# Mutations in a minibinder against a DUF1850 domain-containing protein

Target, a DUF1850 domain-containing protein from Alphaproteobacteria: MFRSKLTVFGTRWLAFMASLFILSASAEADSLDGELCLFEGYSDQEIARYSVDSEGMFSLSFIHSVSLTPVLDIYEIKSTGIHQIAEMFEAHGAGLPSFAGDVGAKGWRHQDGKFVLDMDRQFDRIQLRIQREYLNILHLSDQDVTLADFGSSRLGIAICAN

Starting minibinder: QAFFAMKIKLKNGKTVTILYHPNEQQLAEEGMYTVLLLVRGKIVFVNVPEDATLKEVREIVKETAEEVVEEEQ

All structures and binding effects described here, however plausible, are computed predictions rather than measurements.

(1) The first candidate carries L19I, N23Q and L27Y. In the starting binder, Leu19 contacts target Phe99 and Val103, Asn23 meets target Phe62, and Leu27 lies along target Gln127, Leu128 and Arg129. Judged against this initial working design, the candidate's predicted hold is far looser. No reliable complex emerges, so the responsible mutation is unknown.

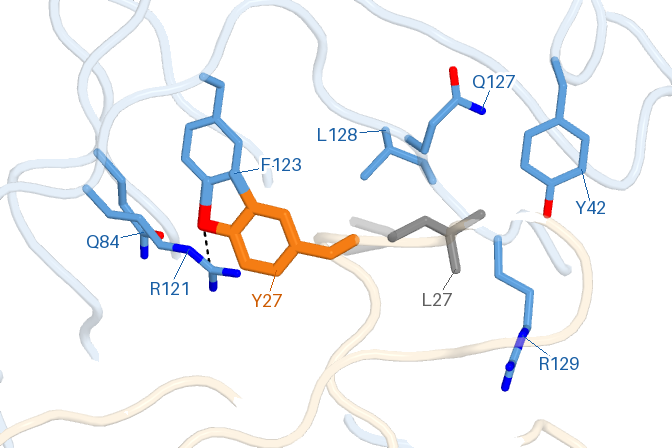
L27Y beside target Gln127, Leu128 and Arg129, with the old side chain gray, the new one orange and target residues blue. Each close-up shows one of several predicted models, with close polar atoms joined by dashes; the discussion ignores those that don't recur across predictions.

(2) Q26E and T34N replace binder residues that both hydrogen-bond to target Arg121; Gln26 also engages target Tyr75 and Phe123. V61I alters a helix position outside the interface. The computed call is worse. The binding geometry is uncertain, although disturbed hydrogen bonding around Arg121 is a possible cause.

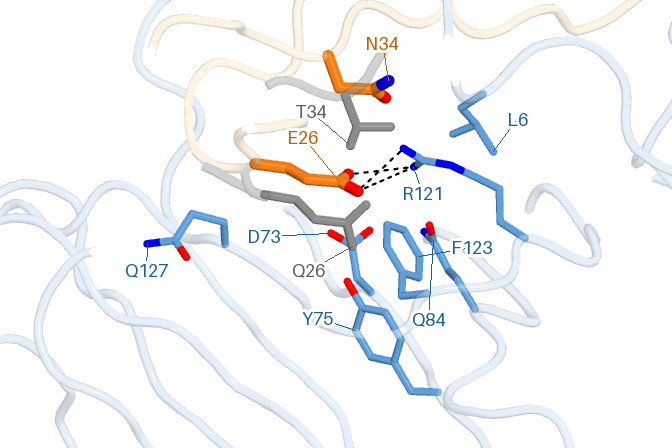
Q26E and T34N near target Tyr75, Arg121 and Phe123.

(3) E24V removes a side chain hydrogen-bonded to target Ser65, while L36K and I43V change two strand residues resting against target Leu117. The predicted affinity trails that of the working design by a wide margin. The binder cannot be placed reliably; a charged lysine may be poorly tolerated beside nonpolar Leu117.

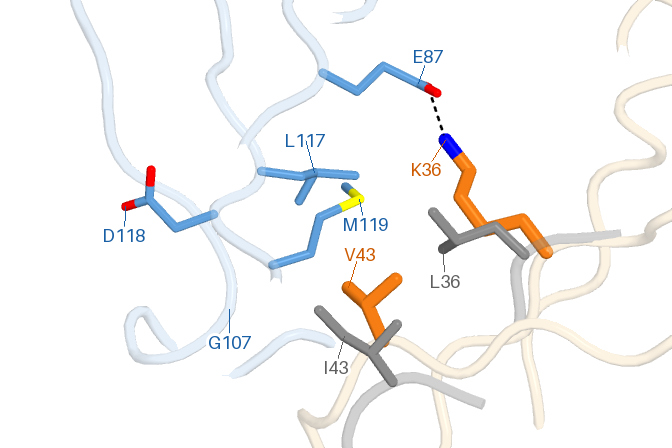
L36K and I43V near target Leu117 and Met119.

(4) L19A shortens the strand residue facing target Phe99 and Val103, and I43Y puts an aromatic ring at a position contacting target Leu117. Next to the working design, this candidate is predicted to bind better, and both mutations are carried forward. Tyr43 keeps Leu117, reaches target Met119 and hydrogen-bonds to the backbone of target Asp120, whereas Ala19 only grazes target Leu96. The tyrosine's reach may outweigh losses that include binder Thr34's bond to target Arg121, but neither mutation is tested alone.

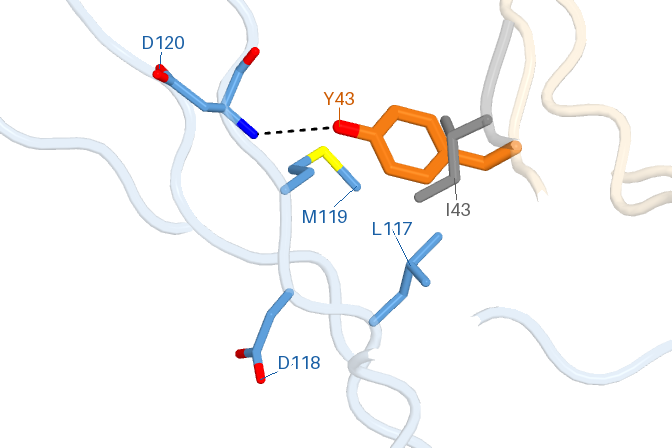
I43Y with target Leu117, Met119 and Asp120.

(5) L38F enlarges a strand residue lying against target Trp108, and R40K changes a loop residue that skims target Asp102. Binding is expected to fall. Phe38 contacts target Val103, Ala105, Trp108 and Leu117, while Lys40 brushes Val103. These broader contacts do not explain the decline.

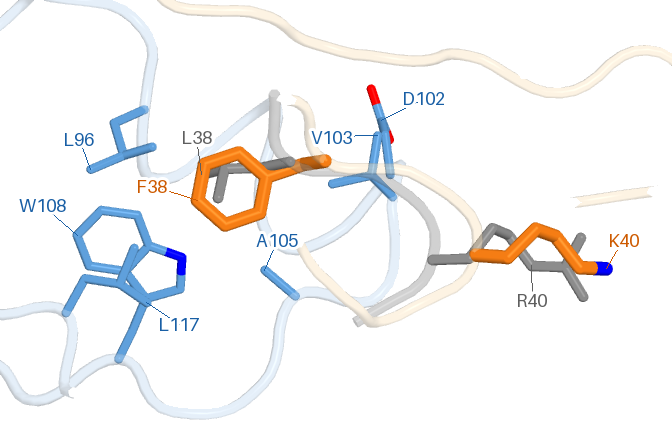
L38F and R40K among target Asp102, Val103, Trp108 and Leu117.

(6) Q25N shortens a loop residue that contacts target Phe62 and shares a backbone hydrogen bond with target Arg129. L38F again replaces the leucine beside target Trp108. The modelled hold is much looser than the working design's. Asn25 retains both contacts and bonds to target Asn136, and Phe38 adds target Val103, but binder Tyr43 loses its bond to target Asp120. Two setbacks with Phe38 suggest, without proving, that leucine fits better.

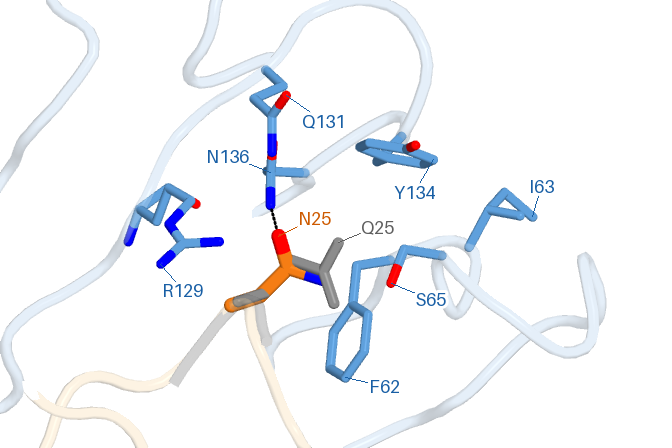
Q25N with target Phe62, Arg129 and Asn136.

(7) A2E, P22A and L27G alter, respectively, a contact with target Phe89, a proline whose backbone bonds to target His64, and the leucine spanning target Gln127 to Arg129. The computed verdict is far worse, with no dependable binding arrangement. Removing proline and introducing glycine may loosen the intervening binder loop, while glutamate may suit the aromatic Phe89 poorly.

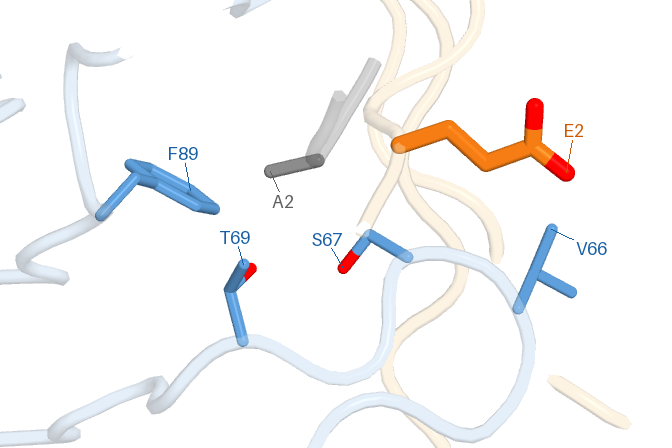
A2E, superimposed on the earlier design's pose, near target Ser67 and Phe89.

(8) Q1Y and E30M change loop residues touching target Gly93 and Tyr42, respectively. Y43W replaces the tyrosine engaging target Leu117, Met119 and Asp120. Predicted affinity falls far short of the working design's. The complex is too uncertain to assign a cause, although tryptophan lacks the hydroxyl that probably bonds to Asp120.

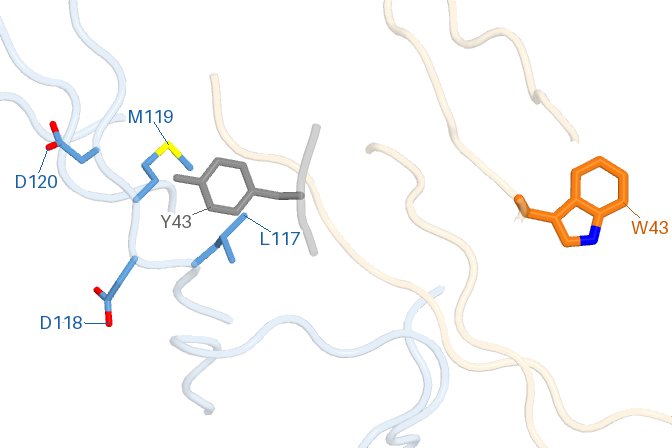
Y43W, superimposed on the earlier design's pose, near target Leu117, Met119 and Asp120.

(9) L27M substitutes a more flexible side chain along target Gln127 to Arg129, and T34W enlarges a strand residue in marginal contact with target Arg121. The candidate is predicted to bind worse than the working design. Met27 preserves the leucine's contacts, Trp34 still only grazes Arg121, and binder Tyr43 loses its bond to target Asp120. The added bulk appears to contribute little.

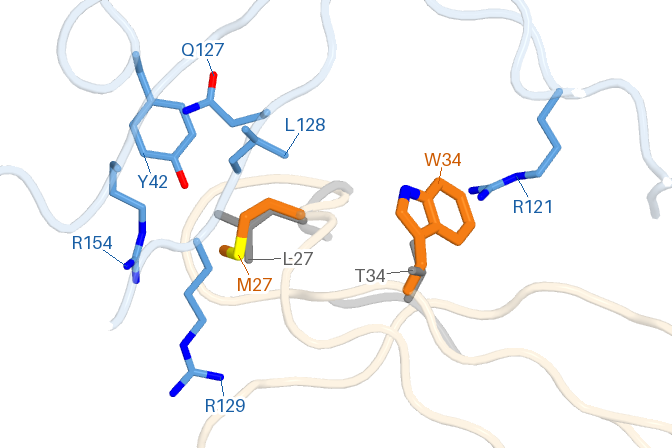
L27M and T34W with target Arg121, Gln127, Leu128 and Arg129.

(10) Y33Q changes a strand residue with no persistent target contact, and G41Y adds a ring to a loop skirting target Val103 to Lys106. Binding is expected to drop sharply. Both new side chains make only glancing contacts, and binder Tyr43's bond to target Asp120 disappears. The loop may need a backbone conformation that favors glycine, or Tyr33 may support the binder's own fold.

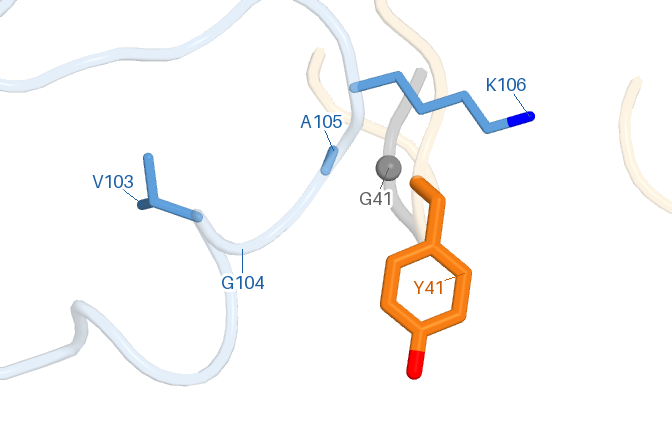
G41Y beside target Val103, Gly104, Ala105 and Lys106.

(11) P22T replaces the proline bonded to target His64, V39K a valine grazing target Val103, and Y43W the tyrosine bonded to target Asp120. Against the working design, the predicted hold is looser. Thr22 adds a bond to His64, but binder His21 loses its own. Lys39 finds no stable partner, and Trp43 keeps target Leu117 and Met119 without the Asp120 bond. The lost hydrogen bonds may matter more than those gained.

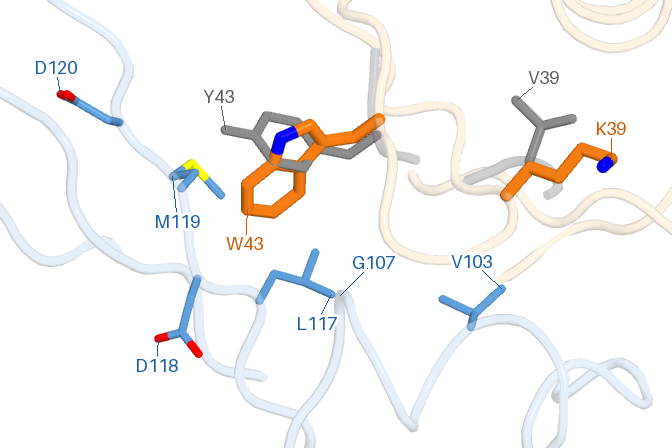
Y43W and V39K near target Val103, Leu117, Met119 and Asp120.

(12) E24D shortens the partner of target Ser65, L27I reshapes the residue along target Gln127 to Arg129, and F45V removes a ring lying over target Met119 and Arg121. The computed call is worse. Asp24 keeps its bond and Ile27 adds target Tyr42 and Arg154, but Val45 no longer reaches Met119, and binder Leu36 leaves target Leu117. Reduced coverage of this nonpolar patch is a plausible cause.

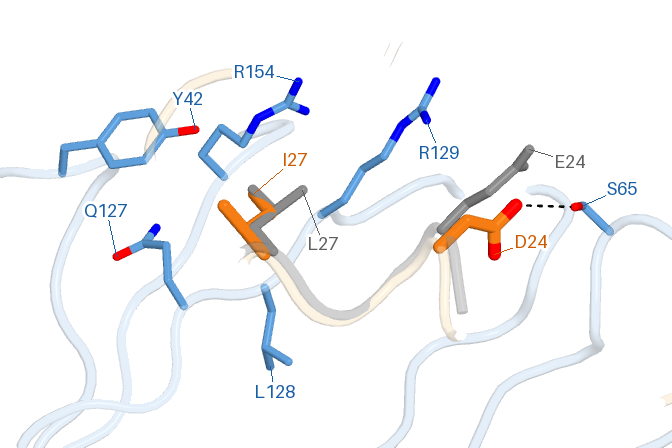
L27I and E24D with target Tyr42, Ser65, Gln127 and Arg154.

(13) F4V trims the strand residue against target Val66, E24Q neutralizes the partner of target Ser65, and K42W changes a position without lasting target contact. Modelled affinity trails that of the working design. The Val66 and Ser65 interactions both vanish, and Trp42's new contacts with target Ser4 and Lys5 apparently fail to compensate.

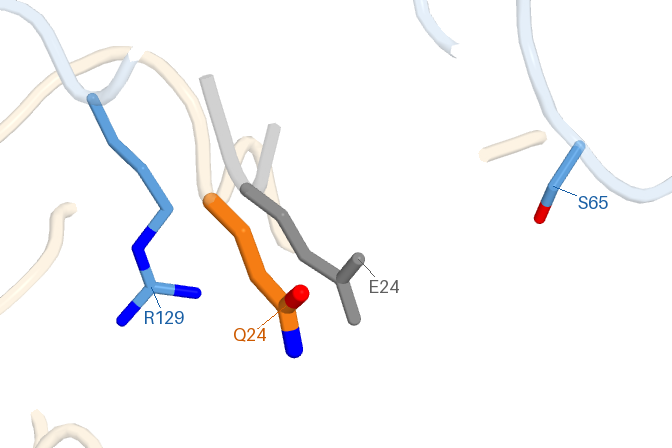
E24Q near target Ser65 and Arg129.

(14) E24N and F45Q put amides in place of the acid bonded to target Ser65 and the ring covering target Met119 and Arg121. Next to the working design, the candidate is predicted to bind far worse. Its placement is unresolved, but the result fits a preference for an acid at binder position 24 and an aromatic at 45.

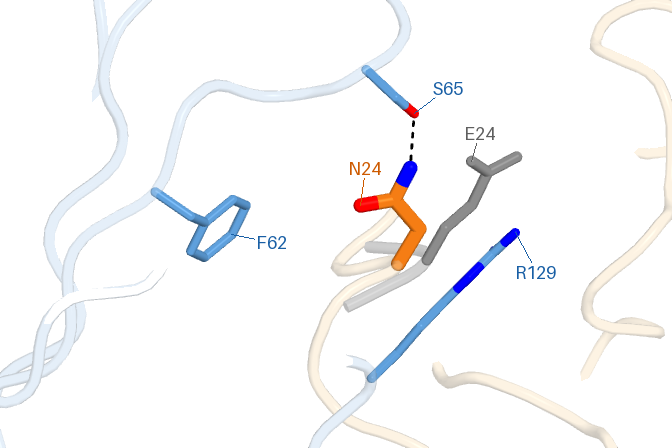
E24N near target Phe62, Ser65 and Arg129.

(15) A2L enlarges a loop residue touching target Phe89, and A5K lengthens a strand residue that currently lacks a stable target contact. Binding is expected to rise, and both mutations enter the working design. Leu2 spans target His64, Ser67 and Phe89, while Lys5 lies against target Phe99 and forms a salt bridge with target Asp102. Either may help: leucine covers more surface, and lysine offers a hydrocarbon stem to the ring and a positive tip to the acid.

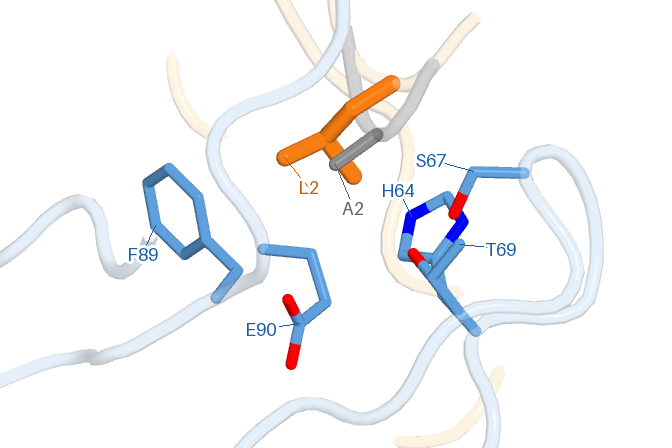
A2L with target His64, Ser67 and Phe89.

(16) T34D, Y43I and F45W alter the binder's third and fourth strands. Thr34 grazes target Arg121, Tyr43 engages target Met119 and Asp120, and Phe45 covers Met119 and Arg121. The predicted hold is firmer than the working design's, and all three mutations are retained. Asp34 forms a salt bridge with Arg121, Ile43 returns to target Leu117, and Trp45 keeps the phenylalanine's partners. Binder Glu50 also gains a salt bridge with target Arg129. Charge pairing and the broader ring probably outweigh the lost Asp120 bond.

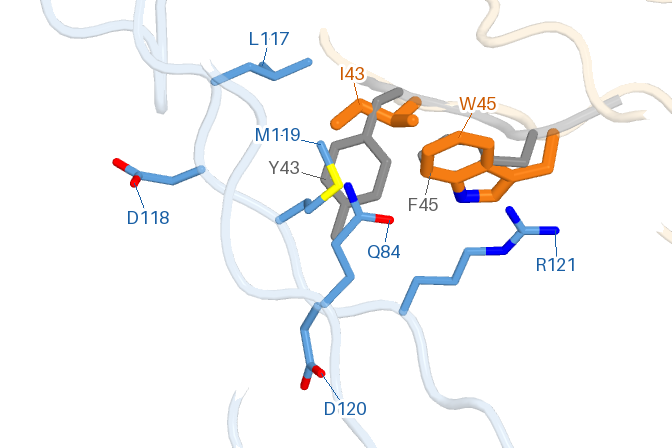
Y43I and F45W with target Leu117, Met119, Asp120 and Arg121.

(17) H21M replaces a strand histidine hydrogen-bonded to target His64 and Glu87, and I43L shifts the branch point of a side chain against target Leu117. The computed verdict is far worse. Met21 contacts target Phe89 but makes neither bond, while Leu43 keeps Leu117 and binder Leu36 loses it. Loss of the histidine's polar pairing is the likelier cause, though it is not isolated.

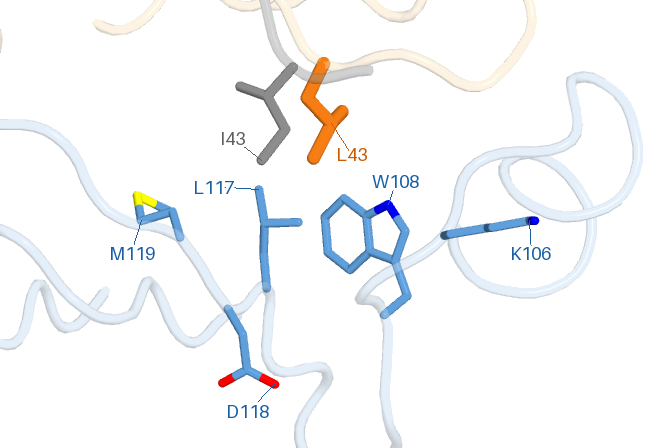
I43L near target Trp108, Leu117 and Met119.

(18) T17K changes a strand residue against target Phe99, I18V trims one brushing target Val103, and K42E reverses a charge with no regular target partner. Predicted affinity roughly equals that of the working design, which is kept. Lys17 adds contact with target Asp102, while Val18 and Glu42 gain nothing. Loss of the salt bridge between binder Glu50 and target Arg129 may offset any benefit.

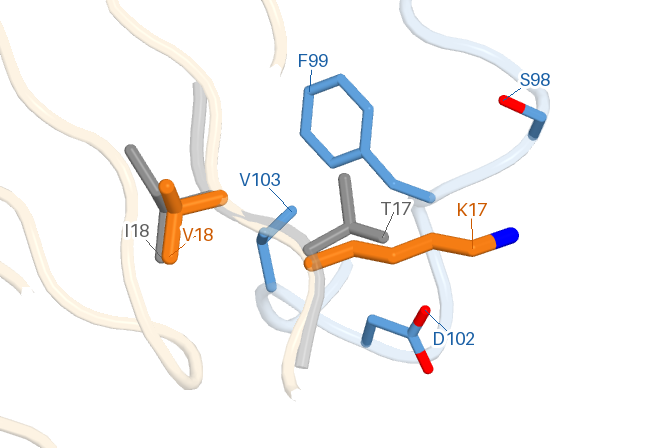
T17K and I18V near target Phe99, Asp102 and Val103.

(19) Q25E puts a charge on the loop residue engaging target Phe62, Arg129 and Asn136, and R40H changes one lightly touching target Val103. Binding is expected to fall steeply, and no trustworthy complex is obtained. Glutamate lacks glutamine's side-chain hydrogen-bond donor and may be costly to bury beside Phe62, although R40H could also contribute.

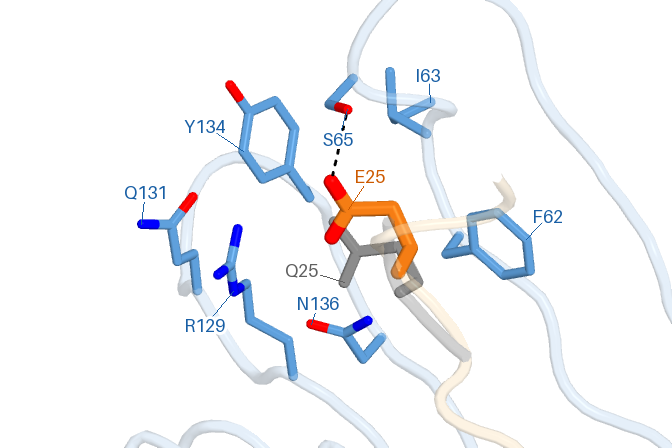
Q25E with target Phe62, Arg129 and Asn136.

The best design overall is candidate 16, which is predicted to bind far better than the starting binder. It carries A2L, A5K, L19A, T34D and F45W, with position 43 restored to isoleucine.

Final sequence: QLFFKMKIKLKNGKTVTIAYHPNEQQLAEEGMYDVLLLVRGKIVWVNVPEDATLKEVREIVKETAEEVVEEEQ

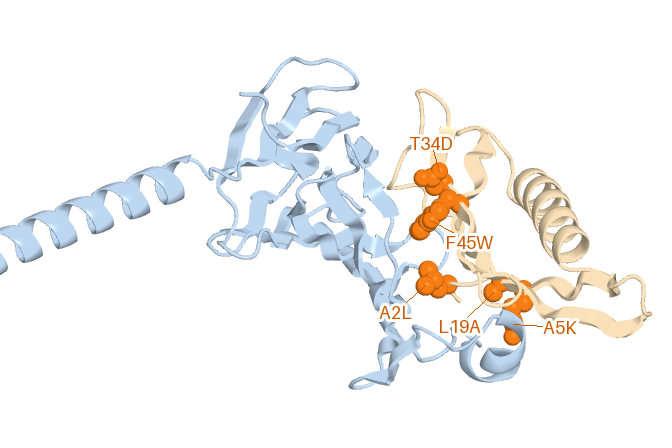
The final complex, with the target pale blue, the binder pale orange and side chains that differ from the start as orange spheres.

The predictions favor a binder that covers the target's nonpolar patches with well-fitted hydrophobic side chains. Binder Leu2, Phe3 and Phe4 together cover target Val66, Phe89, Leu96 and Trp108. Binder Leu36 and Ile43 meet target Leu117, and a large aromatic at position 45 spans target Met119 and Arg121. Binder Lys5, Thr17 and Ala19 contact target Phe99, although the lysine's salt bridge does not persist in the final model.

The favored polar groups are a histidine at binder position 21 for target His64 and Glu87, and acids at 24, 34 and 50 for target Ser65, Arg121 and the Arg129/Arg154 pair, respectively. In the binder's central loop, the predictions prefer neutral Gln25 and Gln26 followed by Leu27, with backbone hydrogen bonds to target Gln127 and Arg129.

They disfavor charging those glutamines or Leu36, removing the hydrogen bonds of His21, shrinking the rings at binder positions 4 and 45, and adding aromatic bulk at 34, 38 or 41. Because every candidate combines mutations, these single-position preferences remain inferences, and additional contacts alone do not ensure better predicted binding.